Side-chain recognition between a minibinder and a RelE/ParE family toxin

A tyrosine on a helix, with two glycines just before it along the same face, was the most distinctive residue of this site: a broad aromatic ring beside a patch of nearly bare backbone. It belonged to the target, a bacterial RelE/ParE family toxin from a type II toxin-antitoxin system. All structures and binding outcomes described here were computed rather than measured.

Target sequence: MKDVEWLGDSLENLKTFPRQVCGPVGYALQAVQNGEKPLNAKPLKGKGVSGVFEIVQRHDTNTFRAVYIAKLKNAVYVLHCFQKKSKTGKQTQPKDMDLIKQRLKEARERDKEIEGEKQ

Starting minibinder, 63 residues: MKIYELDFEIEDKIVTIYAKEENGKYEPVAIDSNGLKITEQTLKLLVEVGVDAGSYFSPYEEQ

This is the structural model for those sequences.
């Protein structure tokens, strides 16, 4: 079972969510660690984010997202957690997408670094 | 000593984590998982995020 690595402020962002969101997100991440795809996870749409998924949890009128990649060898990497409230809002905002792409690069580099340390 | 009760709703079930406070840190001491399998790593995560929410704690006090 892979450990979870929290990149950047992703864990700090999760801590700002209501407990009604944190519980289901945490439990979903447990399933991801076991090599499963949670029912509340879907592929992240976008260019350059192949293999990236988002856990989606609604609470009241707000939607919360935890973005992760699980296909890397050494860990499940949580790239970004954020709240989205938008009536047009099927798309991830450019600022969040840019951060996700930056942290995806960081996750791949970190995973290679861990692999080199095993030698 | 005070034991704090943290309630989480997961899959339409209430999962309750009991934590003790020591020096501003909370450590899980018991769980009522209501039949769900909760790993130690998930238990620690849920305490960490639940404590930081602050206003979601319900003190469990001995009468």
């Amino acid at each position: 079972m892979k450990d979870v690595e929290w990149l950047g402020d992703s864990l700090e962002n999760l801590k700002t969510f209501p407990r009604q969101v944190c519980g289901p997100v945490g439990y979903a991440l447990q399933a991801v660690q076991n090599g499963e795809k949670p029912l509340n996870a879907k592929p992240l749409k976008g260019k350059g984010v192949s293999g990236v998924f988002e856990i989606v949890q609604r609470h009241d009128t707000n939607t919360f997202r935890a973005v992760y990649i699980a296909k890397l060898k050494n860990a499940v990497y949580v790239l970004h957690c954020f709240q989205k409230k938008s009536k047009t809002g099927k798309q991830t905002q450019p600022k969040d997408m840019d951060l996700i792409k930056q942290r995806l690069k960081e996750a791949r580099e970190r995973d290679k670094e861990i692999e080199g340390e095993k030698q | 000593m005070k034991i704090y009760e943290l309630d989480f709703e997961i899959e339409d079930k209430i999962v309750t984590i009991y934590a003790k406070e020591e020096n501003g840190k909370y450590e899980p001491v018991a769980i009522d998982s209501n039949g769900l399998k909760i790993t130690e790593q998930t238990l620690k995560l849920l305490v960490e995020v639940g404590v930081d929410a602050g206003s979601y704690f319900s003190p469990y006090e001995e009468q």

In the starting model, binder Ile10, Glu11, Leu36 and Ile38 gathered around that tyrosine, target Tyr27. Binder Lys37, Thr39 and Thr42 hydrogen-bonded to target Gln30, while binder Glu48 and Asp52 formed salt bridges with target Lys15. Each variant was made by mutating the running best, initially this starting binder.

The first variant changed tyrosine 56 to tryptophan, in a loop where the tyrosine had made a backbone hydrogen bond to target Arg19. This binder was predicted to bind more strongly than the start and became the running best. Trp56 lay against target Pro18 and Arg19, and its larger ring probably buried enough surface to outweigh a lost contact between binder Val49 and target Leu14.

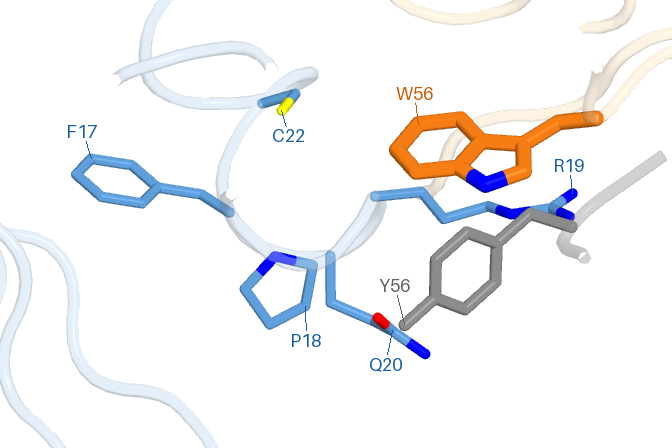
Tyrosine 56 to tryptophan, with the old side chain gray, the new one orange, and target residues including Pro18 and Arg19 blue. Each close-up shows one of several predicted models, with close polar atoms joined by dashes; a bond that most other predictions lack is treated as absent in the text.

Next came glutamate 5 to lysine with leucine 46 to phenylalanine. Glu5, on the first strand, had no lasting target contact, and the helical Leu46 only grazed target Cys22 and Gly23. On this prediction the pair made binding stronger, and both were kept. Phe46 settled over target Gly23 and Gly26, while Lys5 stayed out of the interface. A flat ring suits backbone exposed by glycines, although neither mutation was tested alone.

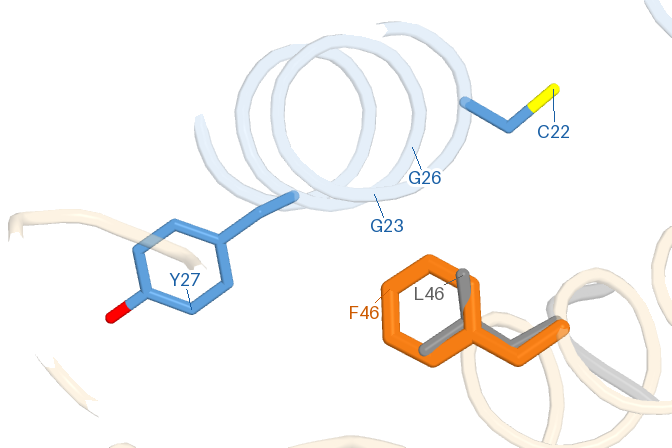
Leucine 46 to phenylalanine, beside target Cys22, Gly23, Gly26 and Tyr27.

Lysine 37 to arginine was combined with threonine 39 to valine. Both loop residues had made backbone hydrogen bonds to target Gln30, and Thr39 added one through its side chain. The mutations greatly weakened predicted binding and were dropped. The backbone bonds survived and Val39 touched target Met1 and Gln30, but the side-chain bond was gone. Valine has a methyl where threonine has a hydroxyl, a plausible cause, though Arg37 may have contributed.

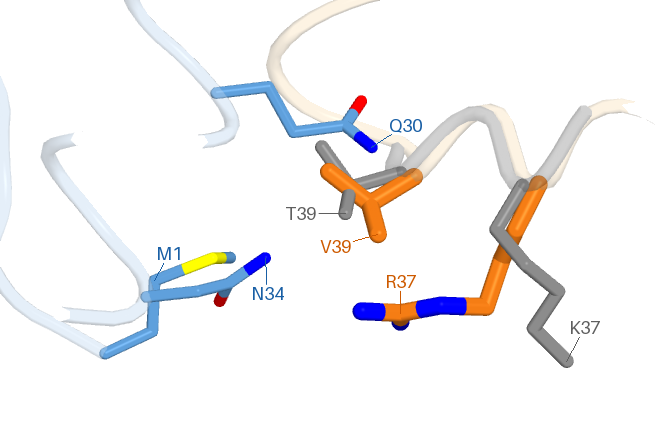
Threonine 39 to valine and lysine 37 to arginine, with target Met1, Gln30 and Asn34.

The same two partners of target Gln30 were then changed differently, lysine 37 to glutamate and threonine 39 to serine. Predicted binding was about indistinguishable from that of the running best, which stayed in place. Both backbone bonds held and Ser39 supplied the side-chain bond, although binder Val49 lost contact with target Cys22. The hydroxyl at position 39 seemed to matter more than the charge at 37.

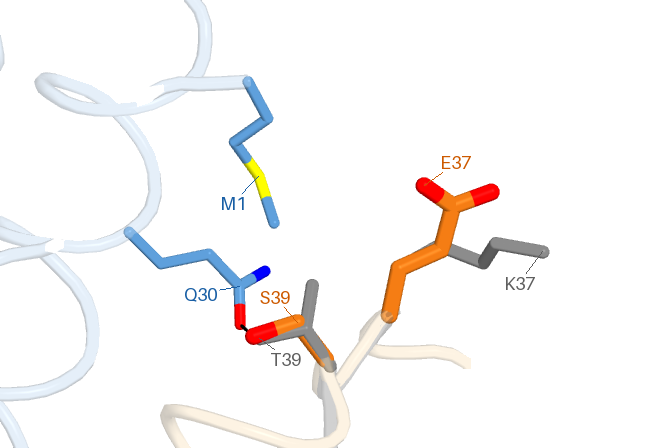
Threonine 39 to serine and lysine 37 to glutamate, with target Met1 and Gln30.

Valine 29 to glutamate altered a third-strand residue that had no regular contact with the target. It was a large loss for predicted binding and was discarded. Glu29 made no contact either, so the interface offered no explanation. Replacing a strand-favoring hydrophobic residue with a charge may have disturbed the binder's fold.

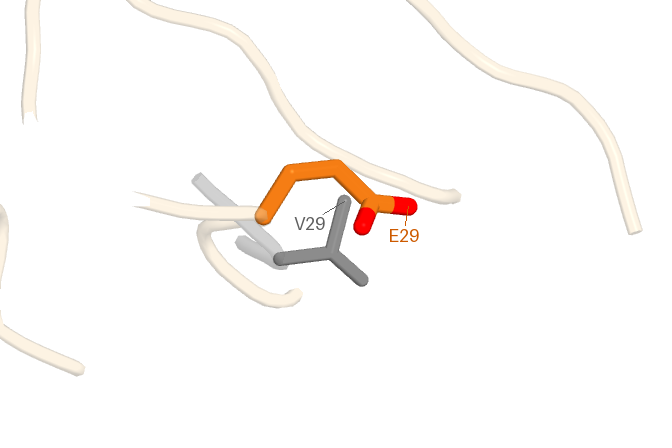
Valine 29 to glutamate, with the old binder laid onto the new pose and no target residue near enough to draw.

Leucine 6 to alanine shortened a first-strand side chain that also lay outside the interface. This binder was predicted to bind more weakly than the running best and was not kept. Ala6 did not engage the target, but nearby binder Phe8 lost contact with target Gly23, suggesting that the leucine helped hold the strand in position.

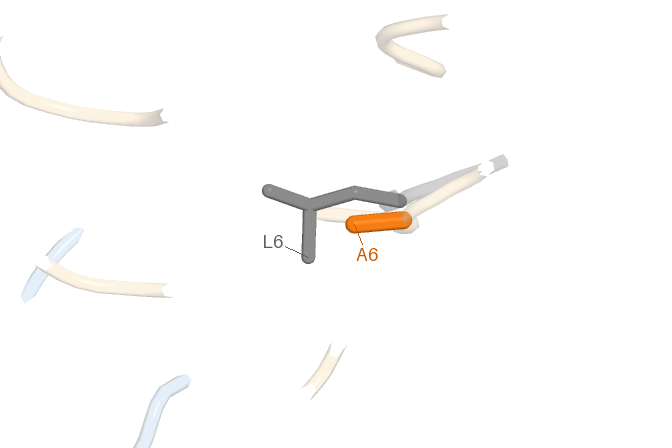
Leucine 6 to alanine, with no target residue near enough to draw.

Alanine 53 to asparagine came with glutamate 61 to lysine, both in loops. Ala53 had only brushed target Lys15, and Glu61 had no steady partner on the target. By the calculation, the pair made binding stronger, and this variant became the running best. Asn53 hydrogen-bonded to the backbone of target Lys15, and binder Asp7 gained a backbone hydrogen bond to target Arg19. These bonds could explain the gain, though an effect of Lys61, which made no contact, could not be excluded.

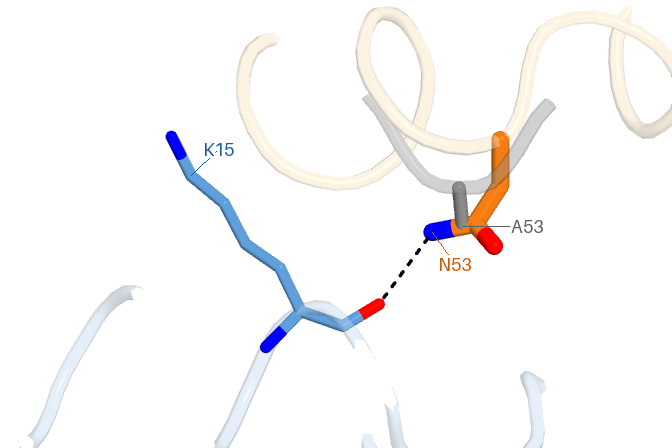
Alanine 53 to asparagine, beside target Lys15.

Leucine 6 to alanine returned together with lysine 37 to glutamate. Leu6 still lay outside the interface, and Lys37 held target Gln30 through a backbone bond. The combination sharply weakened predicted binding and was set aside. Glu37 kept that bond, while binder Phe8 again lost target Gly23. Poorer support of the first strand was a likely factor, but the contacts did not explain the larger drop.

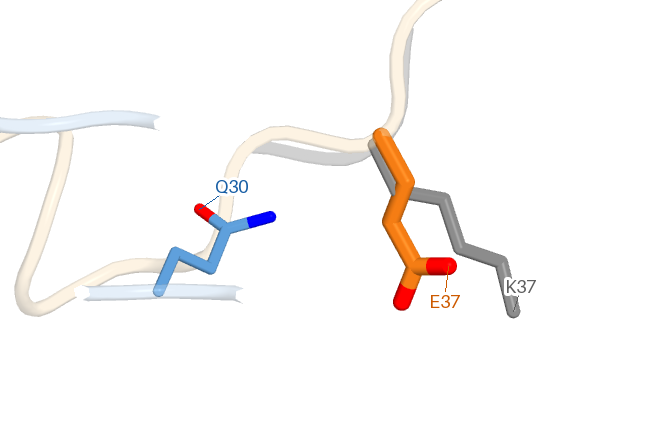
Lysine 37 to glutamate, beside target Gln30.

Another variant paired tyrosine 26 to lysine, at a third-strand position without target contact, with lysine 37 to glutamate, at the backbone link to target Gln30. The prediction placed it about level with the running best, and neither mutation was adopted. Lys26 made no contact and the link persisted, as might be expected of a bond that does not use the side chain.

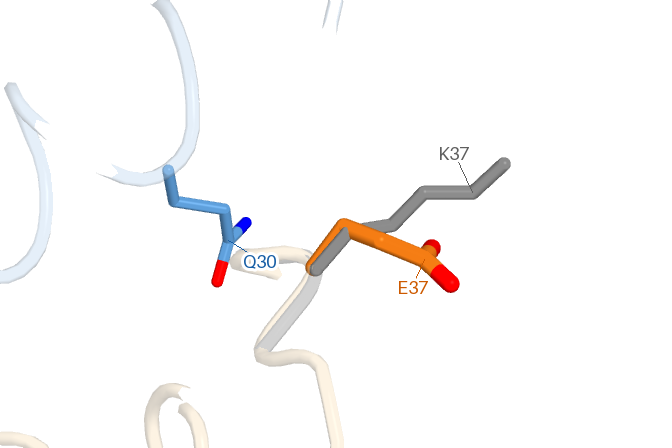
Lysine 37 to glutamate, shown with target Gln30.

Phenylalanine 8 to tryptophan was tried with threonine 39 to methionine. Phe8 had rested on target Arg19 and Gly23, while Thr39 touched target Met1 and hydrogen-bonded to Gln30. The result was a heavy loss for predicted binding, and the running best stood. The binder could not be placed reliably, so its new contacts were unknown. Crowding by the larger ring, loss of the hydroxyl, or both might have been responsible.

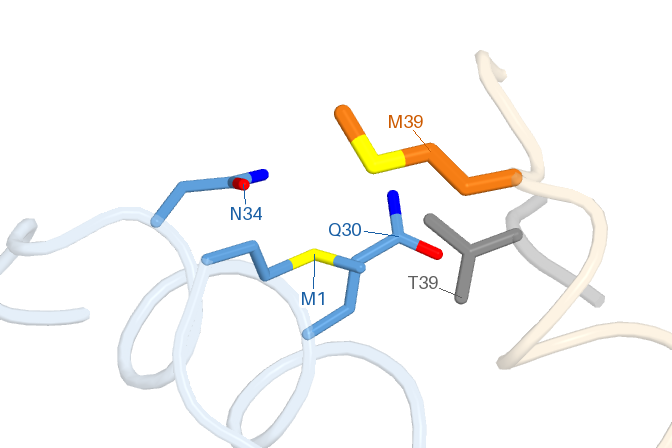
Threonine 39 to methionine, with target Met1, Gln30 and Asn34.

Threonine 39 to serine was then evaluated alone, removing a methyl from the residue that met target Met1 and Gln30. This binder was predicted to bind about as strongly as the running best, and threonine was retained. Ser39 gave up the Met1 contact but kept both hydrogen bonds to target Gln30, which suggested that the methyl was dispensable.

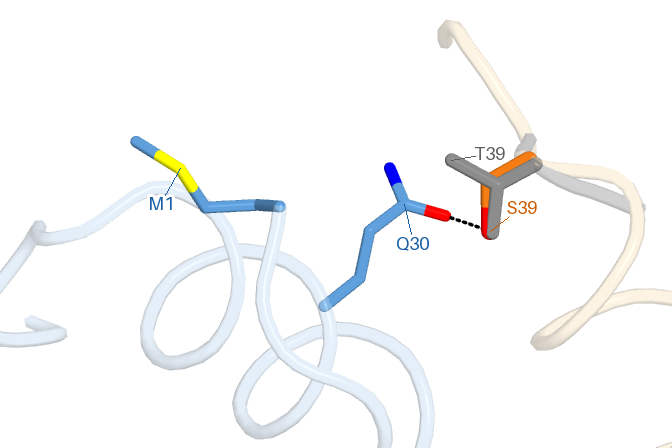
Threonine 39 to serine, with target Met1 and Gln30.

Glutamate 48 to tyrosine replaced a helix residue that lay against target Lys15 and formed a salt bridge with it. On this prediction the mutation made binding weaker, and it was dropped. Tyr48 touched target Leu11 and Lys15 and hydrogen-bonded to the lysine. Elsewhere, binder Leu45 gained target Leu14 and binder Val49 lost target Cys22. A neutral hydrogen bond and added packing apparently did not repay the lost charge pair.

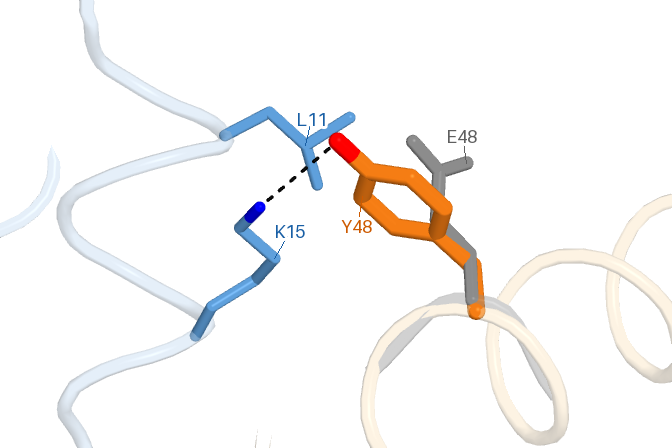
Glutamate 48 to tyrosine, with target Leu11 and Lys15.

Leucine 36 to alanine trimmed a loop residue that had leaned on target Tyr27. It weakened modelled binding and was not carried forward. Ala36 scarcely reached the ring, probably leaving uncovered some hydrophobic surface that leucine had buried.

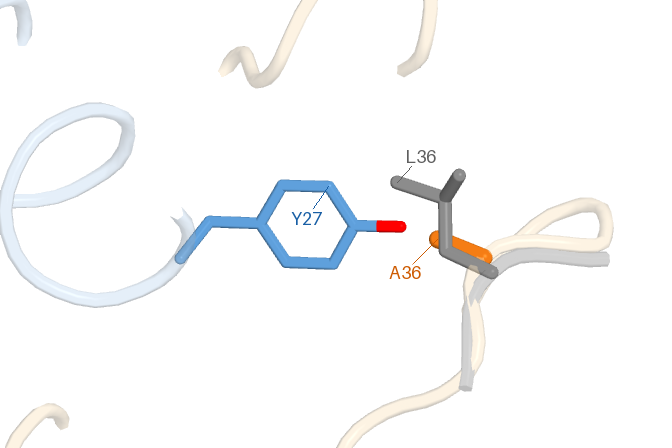
Leucine 36 to alanine, beside target Tyr27.

Isoleucine 10 to glutamate and glutamate 11 to aspartate changed two more neighbors of target Tyr27, of which Ile10 also covered target Gly23. The calculation flagged this variant as far looser than the running best, and it was discarded. Glu10 still met the tyrosine but not the glycine, and the shorter Asp11 had no steady contact. A carboxylate on a nonpolar patch is costly to strip of water, though either mutation could have contributed.

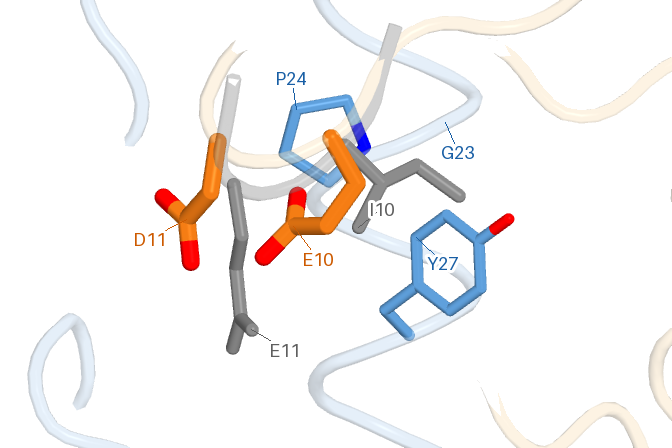
Isoleucine 10 to glutamate and glutamate 11 to aspartate, with target Gly23, Pro24 and Tyr27.

Glutamine 41 to tryptophan accompanied tryptophan 56 to glutamate. The helical Gln41 had hydrogen-bonded to target Gln33, and Trp56 by now covered target Pro18, Arg19 and Cys22. The pair was a loss for predicted binding and was not kept. Trp41 spread over target Val4, Trp6, Leu29 and Gln33, and Glu56 formed a salt bridge with target Arg19. Together these new contacts seemed worth less than the hydrogen bond and ring packing they replaced.

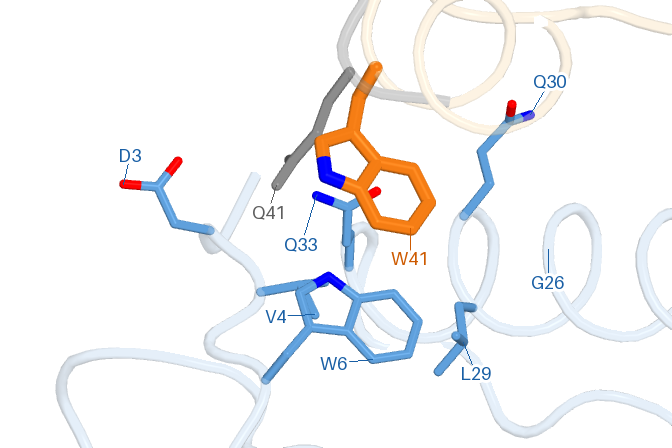
Glutamine 41 to tryptophan, with target residues including Val4, Trp6, Leu29 and Gln33.

Phenylalanine 46 to tyrosine was joined by glutamate 48 to phenylalanine. Phe46 had covered target Gly23 and Gly26, and Glu48 had paired with target Lys15. This binder was predicted to bind more weakly, leaving the running best unchanged. Tyr46 kept the glycine contacts and added hydrogen bonds to the backbone of target Gly23 and Tyr27, while Phe48 touched target Leu11 and Lys15. The missing salt bridge was again a likely cause, and the effect of Tyr46 remained unresolved.

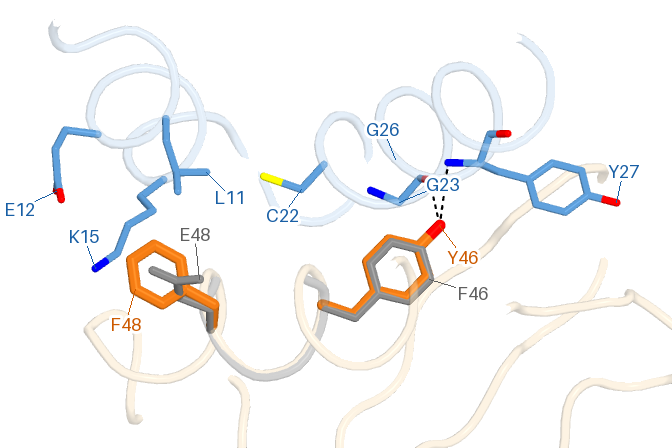
Phenylalanine 46 to tyrosine and glutamate 48 to phenylalanine, with target residues including Leu11, Lys15, Gly23 and Tyr27.

Phenylalanine 8 to leucine put an aliphatic side chain where the ring had spanned target Arg19 and Gly23. In the model this made binding weaker, and phenylalanine stayed. Leu8 reached only the arginine, so the ring's length and flat face were probably needed to cover the glycine.

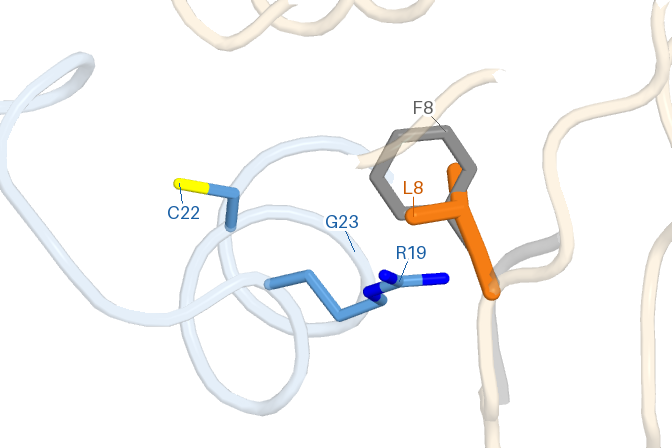
Phenylalanine 8 to leucine, with target Arg19, Cys22 and Gly23.

Glutamine 41 to leucine was combined with tryptophan 56 to tyrosine, changing the partner of target Gln33 and the ring over target Pro18, Arg19 and Cys22. The mutations weakened predicted binding and were dropped. Leu41 hardly met Gln33, and Tyr56 engaged only Arg19, by packing and a hydrogen bond to its backbone. Binder Leu45 gained target Leu14, but binder Phe46 and Glu48 lost their packing against target Gly26 and Lys15, respectively. The result fitted the earlier preference for tryptophan, though the lost bond at position 41 may also have counted.

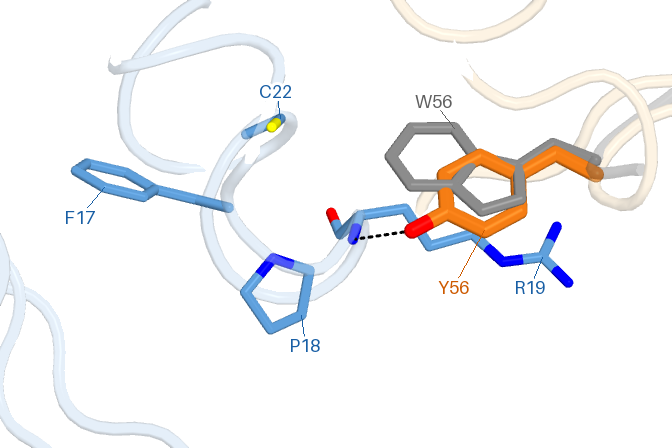
Tryptophan 56 to tyrosine, with target Phe17, Pro18, Arg19 and Cys22.

The best design overall carried glutamate 5 to lysine, leucine 46 to phenylalanine, alanine 53 to asparagine, tyrosine 56 to tryptophan and glutamate 61 to lysine. It was predicted to bind far better than the start, with a confidently modelled interface.

Final sequence: MKIYKLDFEIEDKIVTIYAKEENGKYEPVAIDSNGLKITEQTLKLFVEVGVDNGSWFSPYKEQ

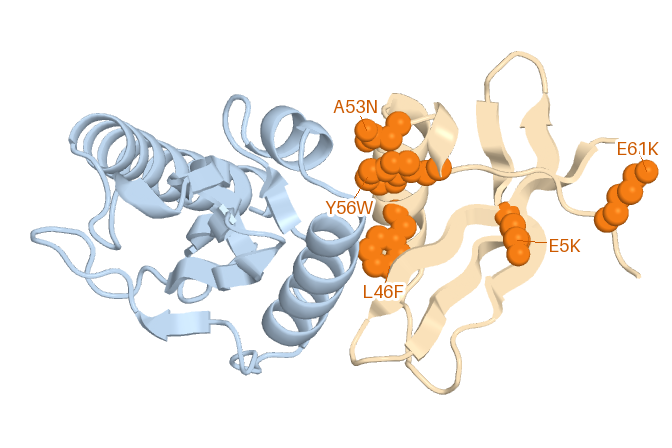
The whole final complex, with the target pale blue, the binder pale orange and side chains that differ from the start as orange spheres.

The predictions favored a binder that covered the target's Gly23, Gly26 and Tyr27 with sizable nonpolar side chains: phenylalanine at binder positions 8 and 46, isoleucine at 10 and leucine at 36. Tryptophan at 56 extended this cover to target Pro18, Arg19 and Cys22. Around it, they favored a small hydroxyl residue at 39 for target Gln30, glutamate at 48 for the charge of target Lys15, asparagine at 53 for that lysine's backbone, and glutamine at 41 for target Gln33. The evidence for positions 10, 41, 46 and 53 came only from paired mutations.

The predictions disfavored shortening or charging the nonpolar cover, giving up the hydroxyl at 39, and trading the salt bridge at 48 for aromatic bulk, even when new contacts appeared. They also favored keeping binder Leu6 and Val29, which made no steady contact with the target but probably supported the residues that did.